# Side-chain replacements in a nanobody against a plant ferroxidase

The starting design was a 125-residue nanobody (VHH) modelled against a ferroxidase from flowering plants (Mesangiospermae). The target sequence may represent a single domain, and both chains are numbered sequentially, not by an antibody scheme.

Target: MFPTFPLTLQNQVLTLRLGELGTYVVNKQAPNRQIWLSSPVSGPSRFDWDAPTNCWIYRRTGANLVELLEKEIGELCGTPVELS

Starting design: QVQLVESGGGSVQAGGSLRLSCAASGSTSSINTYGWFRQAPGKEREGVAALLPFFGSTYYANSVKGRFTVSLDNAKNTVYLQMNSLKPEDTALYYCAARLGLAFHLLVKEEYQYWGQGTQVTVSA

Computed backbone of the complex, before any changes:
Amino acid sequence: MFPTFPLTLQNQVLTLRLGELGTYVVNKQAPNRQIWLSSPVSGPSRFDWDAPTNCWIYRRTGANLVELLEKEIGELCGTPVELS
Amino acid sequence: QVQLVESGGGSVQAGGSLRLSCAASGSTSSINTYGWFRQAPGKEREGVAALLPFFGSTYYANSVKGRFTVSLDNAKNTVYLQMNSLKPEDTALYYCAARLGLAFHLLVKEEYQYWGQGTQVTVSA
Repeated sequence: MFPTFPLTLQNQVLTLRLGELGTYVVNKQAPNRQIWLSSPVSGPSRFDWDAPTNCWIYRRTGANLVELLEKEIGELCGTPVELS
Repeated sequence: QVQLVESGGGSVQAGGSLRLSCAASGSTSSINTYGWFRQAPGKEREGVAALLPFFGSTYYANSVKGRFTVSLDNAKNTVYLQMNSLKPEDTALYYCAARLGLAFHLLVKEEYQYWGQGTQVTVSA
């Protein structure tokens, strides 16, 4: 079960509302140095800070968080997105 | 409402360095995108660098990669642009910009909602 704590970390939750395309919720978990993602495309996942590369990495797949968002949002919106 | 005030501009010889500052005030906790833009006389305002505070990530125009670094001091709500190895073609009025949401095209001026008045950078040969 992937926990969600948006209300307990007021400045640690980013919500991306794409209307009928869905909503992304990105929640920083500062004690663990993690970001927890709820994606309308790929579902829940969590990313660890990778100090050598200065990015957020999903250890299971090696995916970069910002690159994942760029790809998914671009596909949902039908236009390129440049976040990285 | 957000206000942005740039400072740190000036004149420098080619190869030199300058650090620009952009002090943000007002509803700054809602800013999710910062950008630096520049405009040379007779040219369109162009994107130079951007920073996404939530992710701690940065993005740069190809013309400045490796020479410019954008950073944020959250405690001071101040964004910096460290400009190294400056060239005469970097001469421009530099603007700080902000968006409350995420910009989907980080170097596109139309994505930004708030703008400073600009600070002049002049690089002599």

All structures and outcomes described here were computed, and none was measured.

The nanobody engaged the target through two loops. In CDR2, F54 lay against target Q12, L14, V26 and K28, while F55 reached L14 and the helical residues L65, V66 and L69. Their backbones hydrogen-bonded to target K28 and W56, respectively, and binder Y59 rested on target S84. In CDR3, F104 met target I73 and V81 and formed a main-chain hydrogen bond with E82, while binder H105 and L106 followed the target's terminal loop from P80 to L83.

Each trial was compared with the parent sequence, meaning the best design up to that point.

## Trial 1: G56E

G56E, in CDR2, gave a predicted gain. Glycine had made no stable contact, whereas glutamate formed salt bridges with target K28 and R33 and lay against W49. A long side chain probably helped by reaching this unused patch, although the contributions of charge and packing were not separated. The variant became the parent sequence.

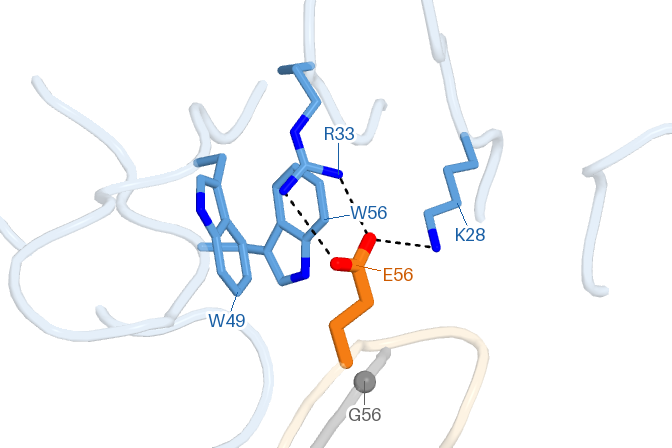
G56E beside target K28, R33, W49 and W56, with the old side chain in gray, the new one in orange and target residues in blue. Throughout, dashed lines are the polar contacts of just the one model drawn; the text counts only contacts that most of the models share.

## Trial 2: L102V+F104H

The CDR3 pair L102V+F104H was predicted to be strongly deleterious. In the parent sequence, L102 contacted target L7 and L14, and F104 contacted F2, L16 and V81. The variant could not be placed reliably. A shorter side chain and a more polar ring plausibly covered this hydrophobic surface less well, but neither replacement could be blamed individually.

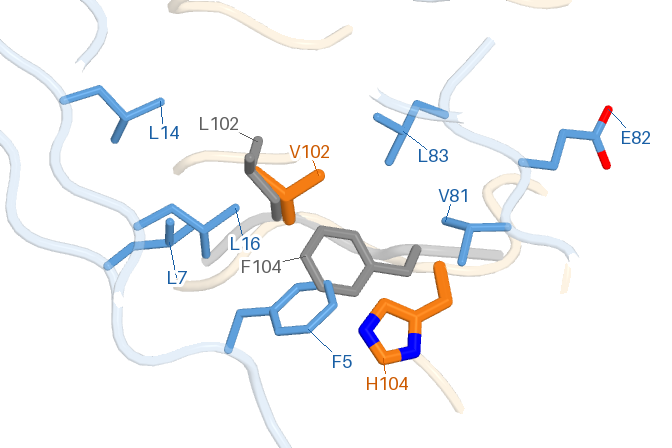
L102V+F104H with target F5, L7, L14, L16 and V81.

## Trial 3: S29I+Y59N

S29I in CDR1 and Y59N in CDR2 were together predicted to be neutral. Isoleucine only grazed target L9, where serine had made no lasting contact. Asparagine kept tyrosine's contact with target S84 and added a hydrogen bond to its backbone, and binder F104 picked up target F5. These additions brought no net advantage, and the parent sequence was retained.

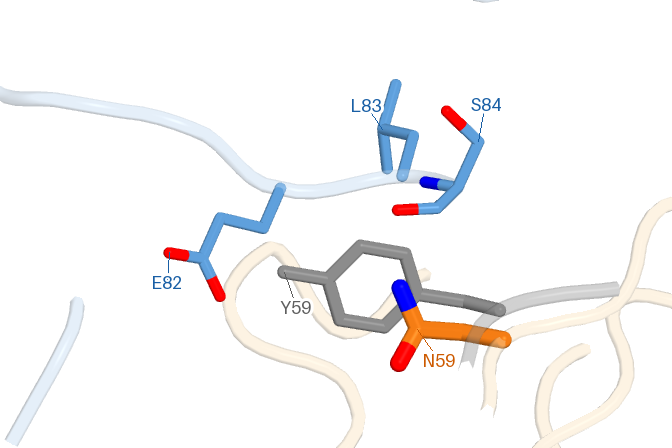
Y59N beside target E82, L83 and S84.

## Trial 4: F54S+S57F+L106I

F54S+S57F+L106I underperformed by a wide margin in silico. In CDR2, F54 had covered target L9, Q12, L14, V26 and K28, while S57 had only brushed V66. In CDR3, L106 had lain along target E82 and L83. No dependable binding mode emerged. Loss of the F54 ring was a plausible cause, though the other replacements may also have contributed.

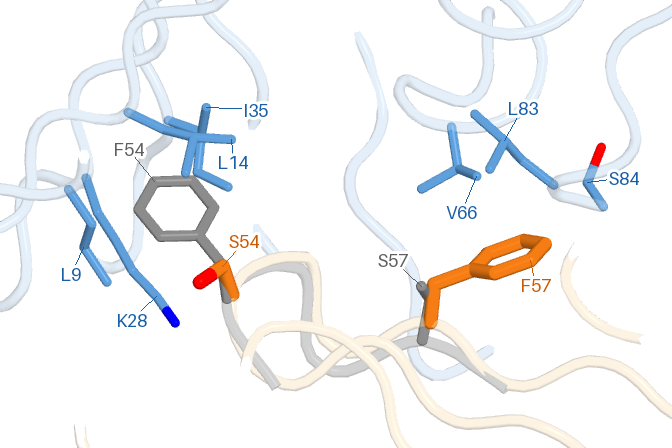
F54S and S57F, with the variant laid onto the earlier design's pose, near target L9, L14, K28 and V66.

## Trial 5: F55Y+L106I

F55Y+L106I produced a large predicted loss, leaving the position of the nanobody uncertain. F55 had sat among target L14, L65, V66 and L69, where a tyrosine hydroxyl might find no hydrogen-bonding partner. However, isoleucine also changed the branching at binder position 106, beside target L83, so the hydroxyl's effect was not isolated.

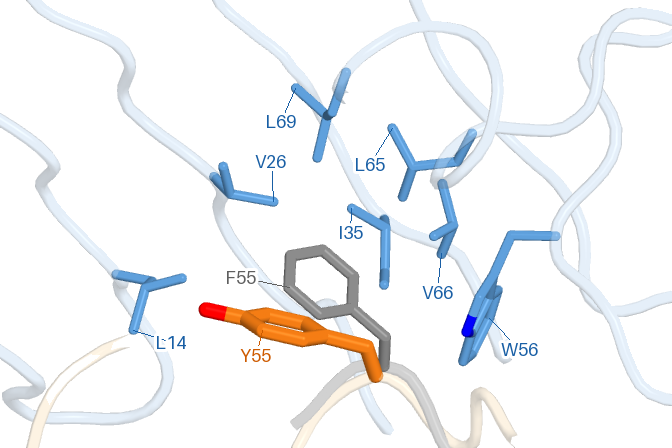
F55Y, with the variant laid onto the earlier design's pose, among target L14, L65, V66 and L69.

## Trial 6: L106S

L106S alone was computed to be highly unfavorable. Leucine had contacted target E82 and L83 while its backbone hydrogen-bonded to that of E82. With serine, no credible complex was obtained. Nonpolar contact here probably helped to hold CDR3 against the target's terminal loop.

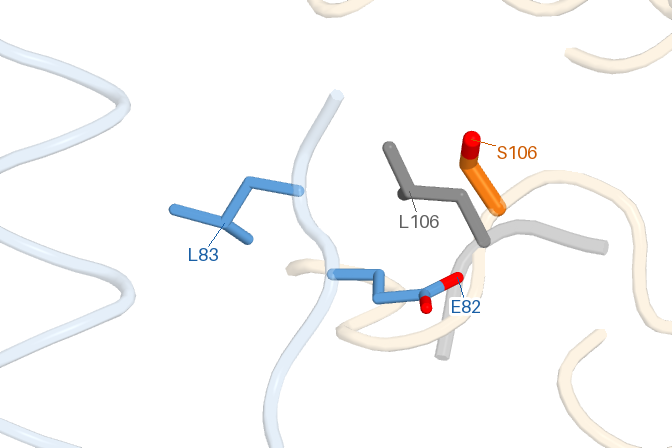
L106S next to target E82 and L83.

## Trial 7: L106V

L106V also scored far below the parent sequence and gave no trustworthy placement. Valine is hydrophobic, but it is shorter than leucine and branches closer to the backbone. In this parent sequence, the interface apparently depended on leucine's particular fit against target E82 and L83.

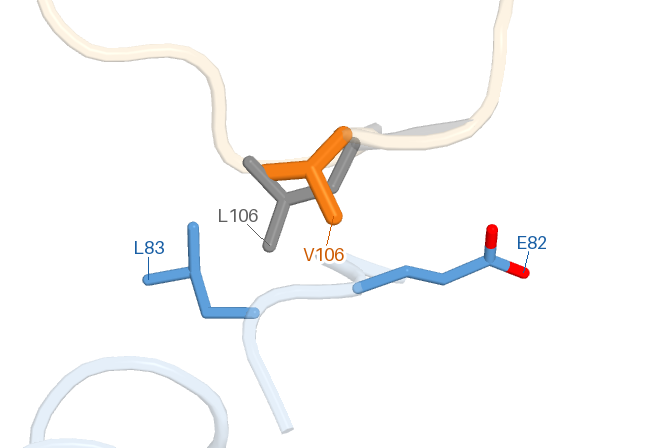
L106V, with the variant laid onto the earlier design's pose, next to target E82 and L83.

## Trial 8: L52I+E56G+F104L

L52I+E56G+F104L was predicted to be deleterious. At CDR2 position 52, either side chain scarcely reached target L83. Glycine gave up the contacts with target K28, R33 and W49. Leucine at 104 kept target V81 and the main-chain bond to E82 but lost F2 and L16, and binder H105 lost its packing against target E82.

Binder F54 gained target V13, and F55 gained target V26 and I35, evidently without compensating. The reversal of G56E and the loss of the F104 ring could both have contributed.

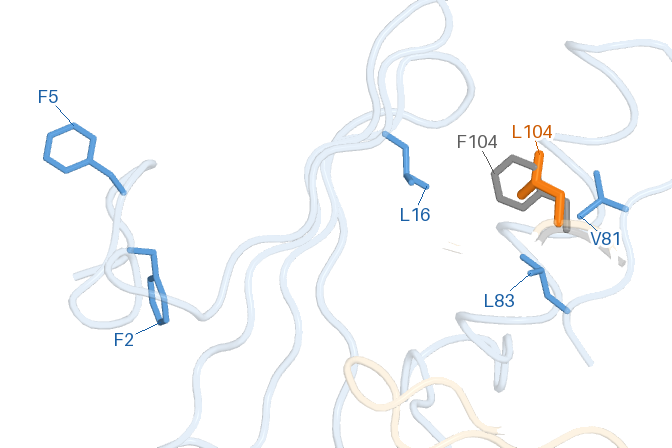
F104L with target F2, F5, L16, V81 and L83.

## Trial 9: H105N

The CDR3 replacement H105N resulted in a predicted loss. Histidine had hydrogen-bonded to the backbone of target P80 and rested against E82. Asparagine made only glancing contact with target F2, P80, V81 and E82. Although it can also donate hydrogen bonds, the smaller amide seemed to lack the ring's reach and surface.

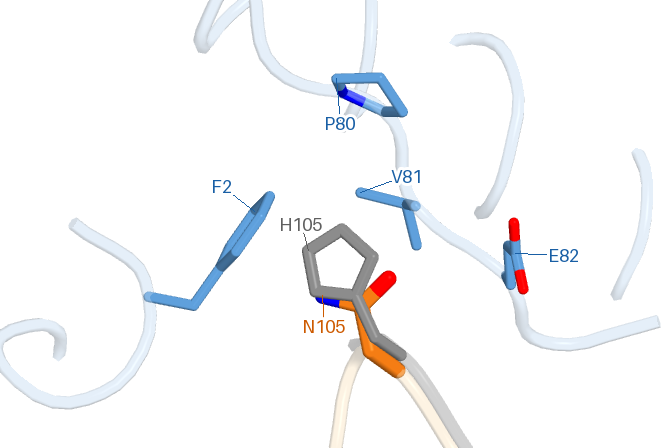
H105N near target F2, P80, V81 and E82.

## Trial 10: F54W

F54W was computed to be strongly unfavorable. Phenylalanine had fitted against target L9, Q12, L14, V26 and K28, but the tryptophan variant had no well-defined binding mode. Aromatic character was therefore insufficient, and the larger indole may have been too bulky for this site.

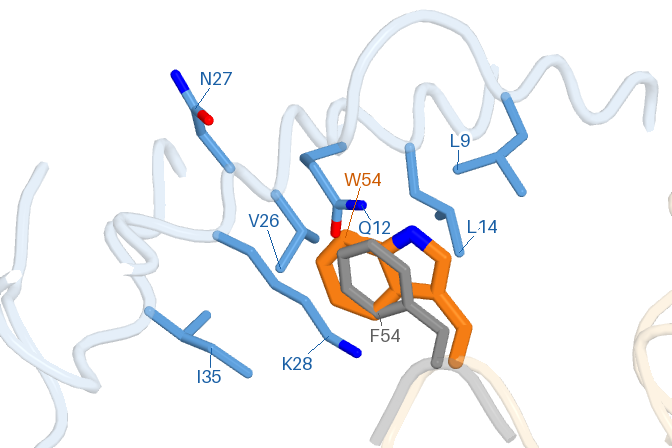
F54W among target L9, Q12, L14, V26 and K28.

## Trial 11: F54W+Y59F

F54W+Y59F likewise underperformed severely in silico, with no reliable placement. Removing the hydroxyl from Y59, which had rested on target S84, did not rescue the tryptophan variant. Since F54W alone caused a large loss, little could be learned about Y59F.

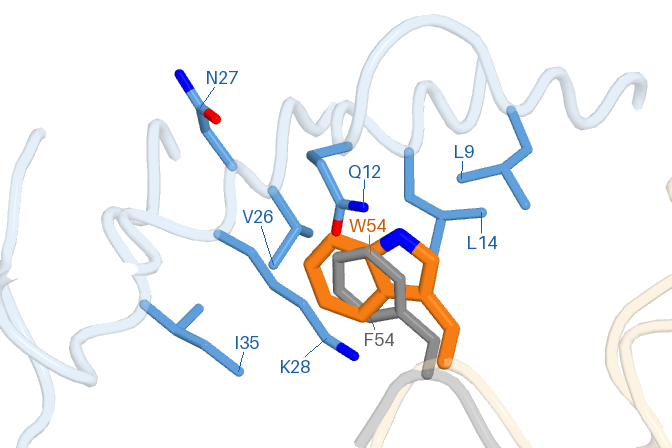
F54W with target L9, Q12, L14, V26, K28 and I35.

## Trial 12: N32F+G101I+L102F

N32F+G101I+L102F was predicted to be beneficial. In CDR1, N32 had only skimmed target L7, L9 and L14, whereas phenylalanine settled against L7 and L14. In CDR3, isoleucine reached target T4, where glycine had made no consistent contact. Phenylalanine at 102 exchanged leucine's contacts with target L7 and L14 for a broader set: F5, L7, L16, I73 and L83.

Binder F104 gained target P3, F5 and C77 while losing L16, and binder H105 lost its hydrogen bond to target P80. Fuller burial of the hydrophobic surface probably explained the gain, which belonged to the replacements as a group. All were carried into the new parent sequence.

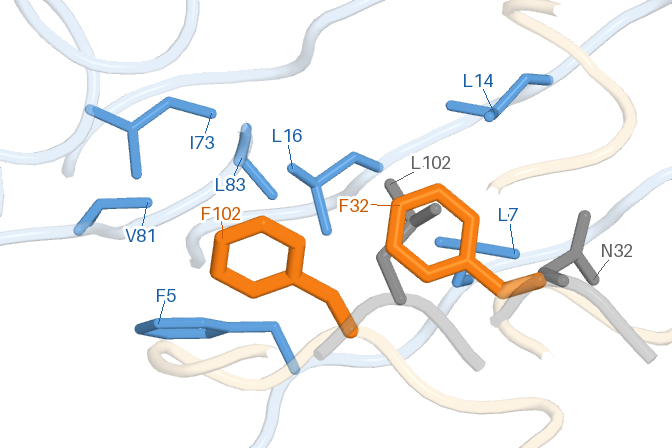
N32F and L102F with target F5, L7, L14, L16, I73 and L83.

## Trial 13: F104G+L106V

F104G+L106V led to a large predicted loss. F104 had covered target F2, P3, F5, C77, T79 and V81. Glycine made only marginal contacts and lost the main-chain bond to target E82, while binder position 106 shifted from target L83 to S84. Binder I101 and H105 also lost target T4 and F2, respectively. Removing the ring probably loosened CDR3, although valine's share was unresolved.

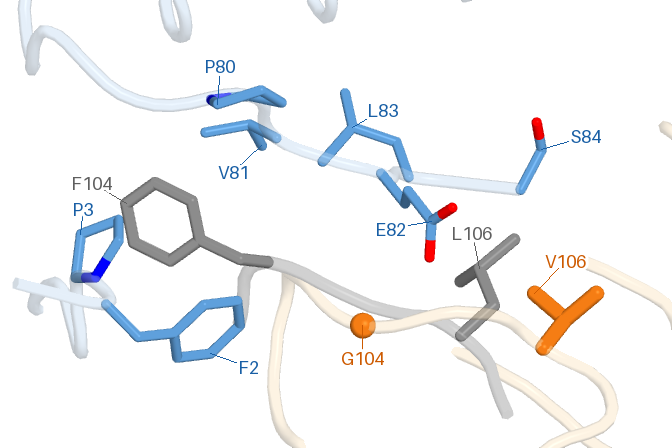
F104G+L106V near target F2, P3, V81, E82, L83 and S84.

## Trial 14: E56R

E56R was predicted to be neutral. Arginine lost the salt bridges to target K28 and R33 but kept contact with W49. Target L83 gained contacts with binder F32 and L52 and a backbone hydrogen bond from binder S57, while losing binder F102.

Tolerance of a charge reversal suggested that packing against target W49 mattered more than the salt bridges, or that the new contacts compensated. The parent sequence kept E56.

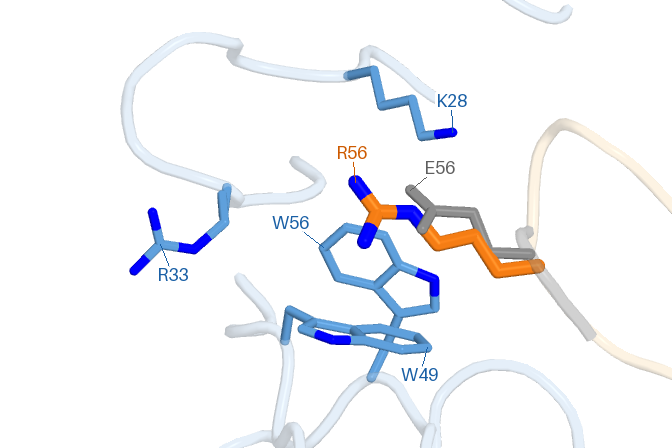
E56R beside target K28, R33, W49 and W56.

## Trial 15: R99T+L106V

The CDR3 pair R99T+L106V scored above the parent sequence and replaced it. Neither arginine nor threonine at 99 made persistent contact with the target. Valine kept leucine's contact with target L83 and restored the main-chain bond to E82. Binder L52 and Y59 also gained target L83, while F102 lost it.

L106V alone had been strongly deleterious in trial 7, so its effect evidently depended on context. The larger hydrophobic residues from trial 12, or an indirect effect of T99 on the loop, may have accommodated it. The contacts did not distinguish these explanations.

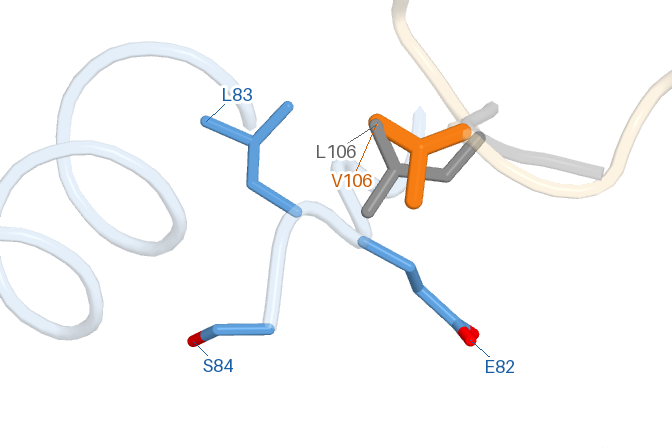
L106V next to target E82, L83 and S84.

## Trial 16: F32N+I101T+F104L

F32N+I101T+F104L was computed to be highly unfavorable. Asparagine at 32 kept target L7 but lost L14 and L83, while threonine at 101 still reached T4. Leucine at 104 retained target P3, F5, V81 and the bond to E82, but lost F2, C77 and T79. Target L83 exchanged binder L52 for F102. Reduced hydrophobic coverage after the removal of both rings was the likely cause, with no replacement isolated.

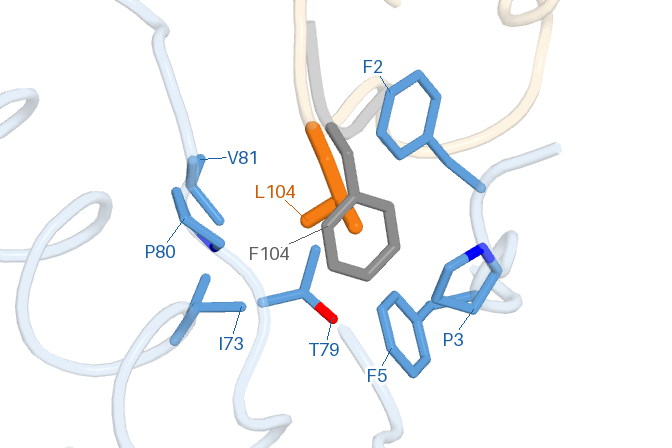
F104L with target F2, P3, F5, T79 and V81.

## Trial 17: L100S

L100S, in CDR3, scored about level with the parent sequence and was not adopted. Both side chains lay at the fringe of target L7, and binder V108 lost its contact with target F2. Position 100 appeared to contribute little to the interface.

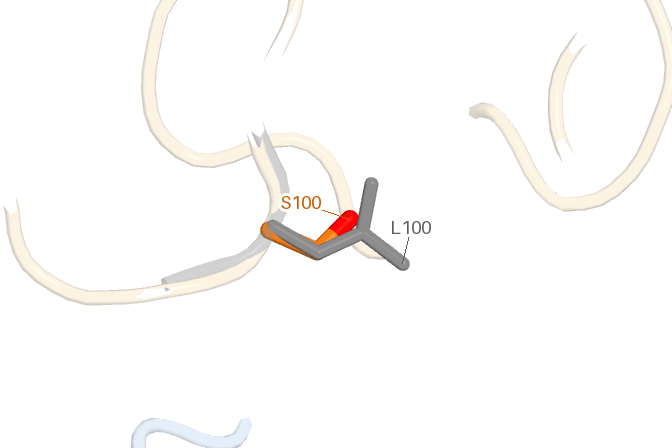
L100S, with no target residue close enough to be drawn.

## The final design and the target's preferences

The best design came from trial 15 and carried N32F+G56E+R99T+G101I+L102F+L106V. It scored far above the starting design in silico, and its interface was predicted with confidence.

Final design: QVQLVESGGGSVQAGGSLRLSCAASGSTSSIFTYGWFRQAPGKEREGVAALLPFFESTYYANSVKGRFTVSLDNAKNTVYLQMNSLKPEDTALYYCAATLIFAFHVLVKEEYQYWGQGTQVTVSA

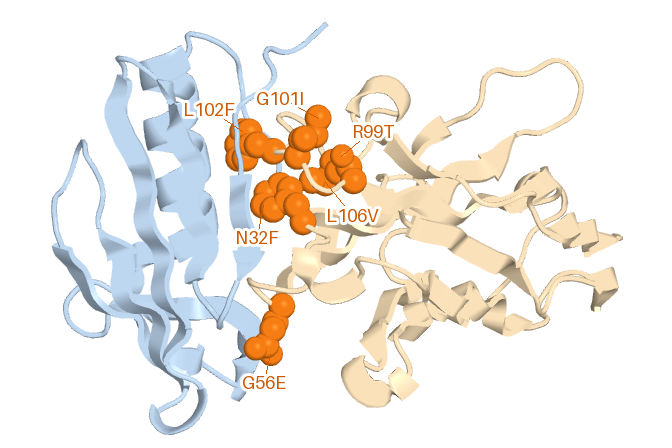
The whole final complex, with the target in pale blue, the binder in pale orange and side chains that differ from the start as orange spheres.

The predictions favored broad hydrophobic coverage, largely by phenylalanine. In CDR2, binder F54 fitted the target strands around L14 and V26, and F55 met the helix at L65, V66 and L69. Binder F32 and F102 covered the target around L7, I101 reached T4, and F104 spanned the target's N-terminal residues and the region from C77 to V81.

At the edges, the predictions favored a long side chain at binder position 56, of either charge, against target W49, and histidine over asparagine at 105. Binder positions 104 and 106 formed main-chain bonds with target E82, and 106 needed a hydrophobic side chain against target L83, with valine succeeding only alongside other replacements. Positions 29, 59 and 100 appeared more tolerant.

The clearest replacements to avoid were tryptophan at 54 and serine at 106. Every variant that gave up phenylalanine at 54, 55 or 104 also showed a predicted loss, usually in combination with other changes, so the predictions favored keeping these rings while covering the hydrophobic surface around them.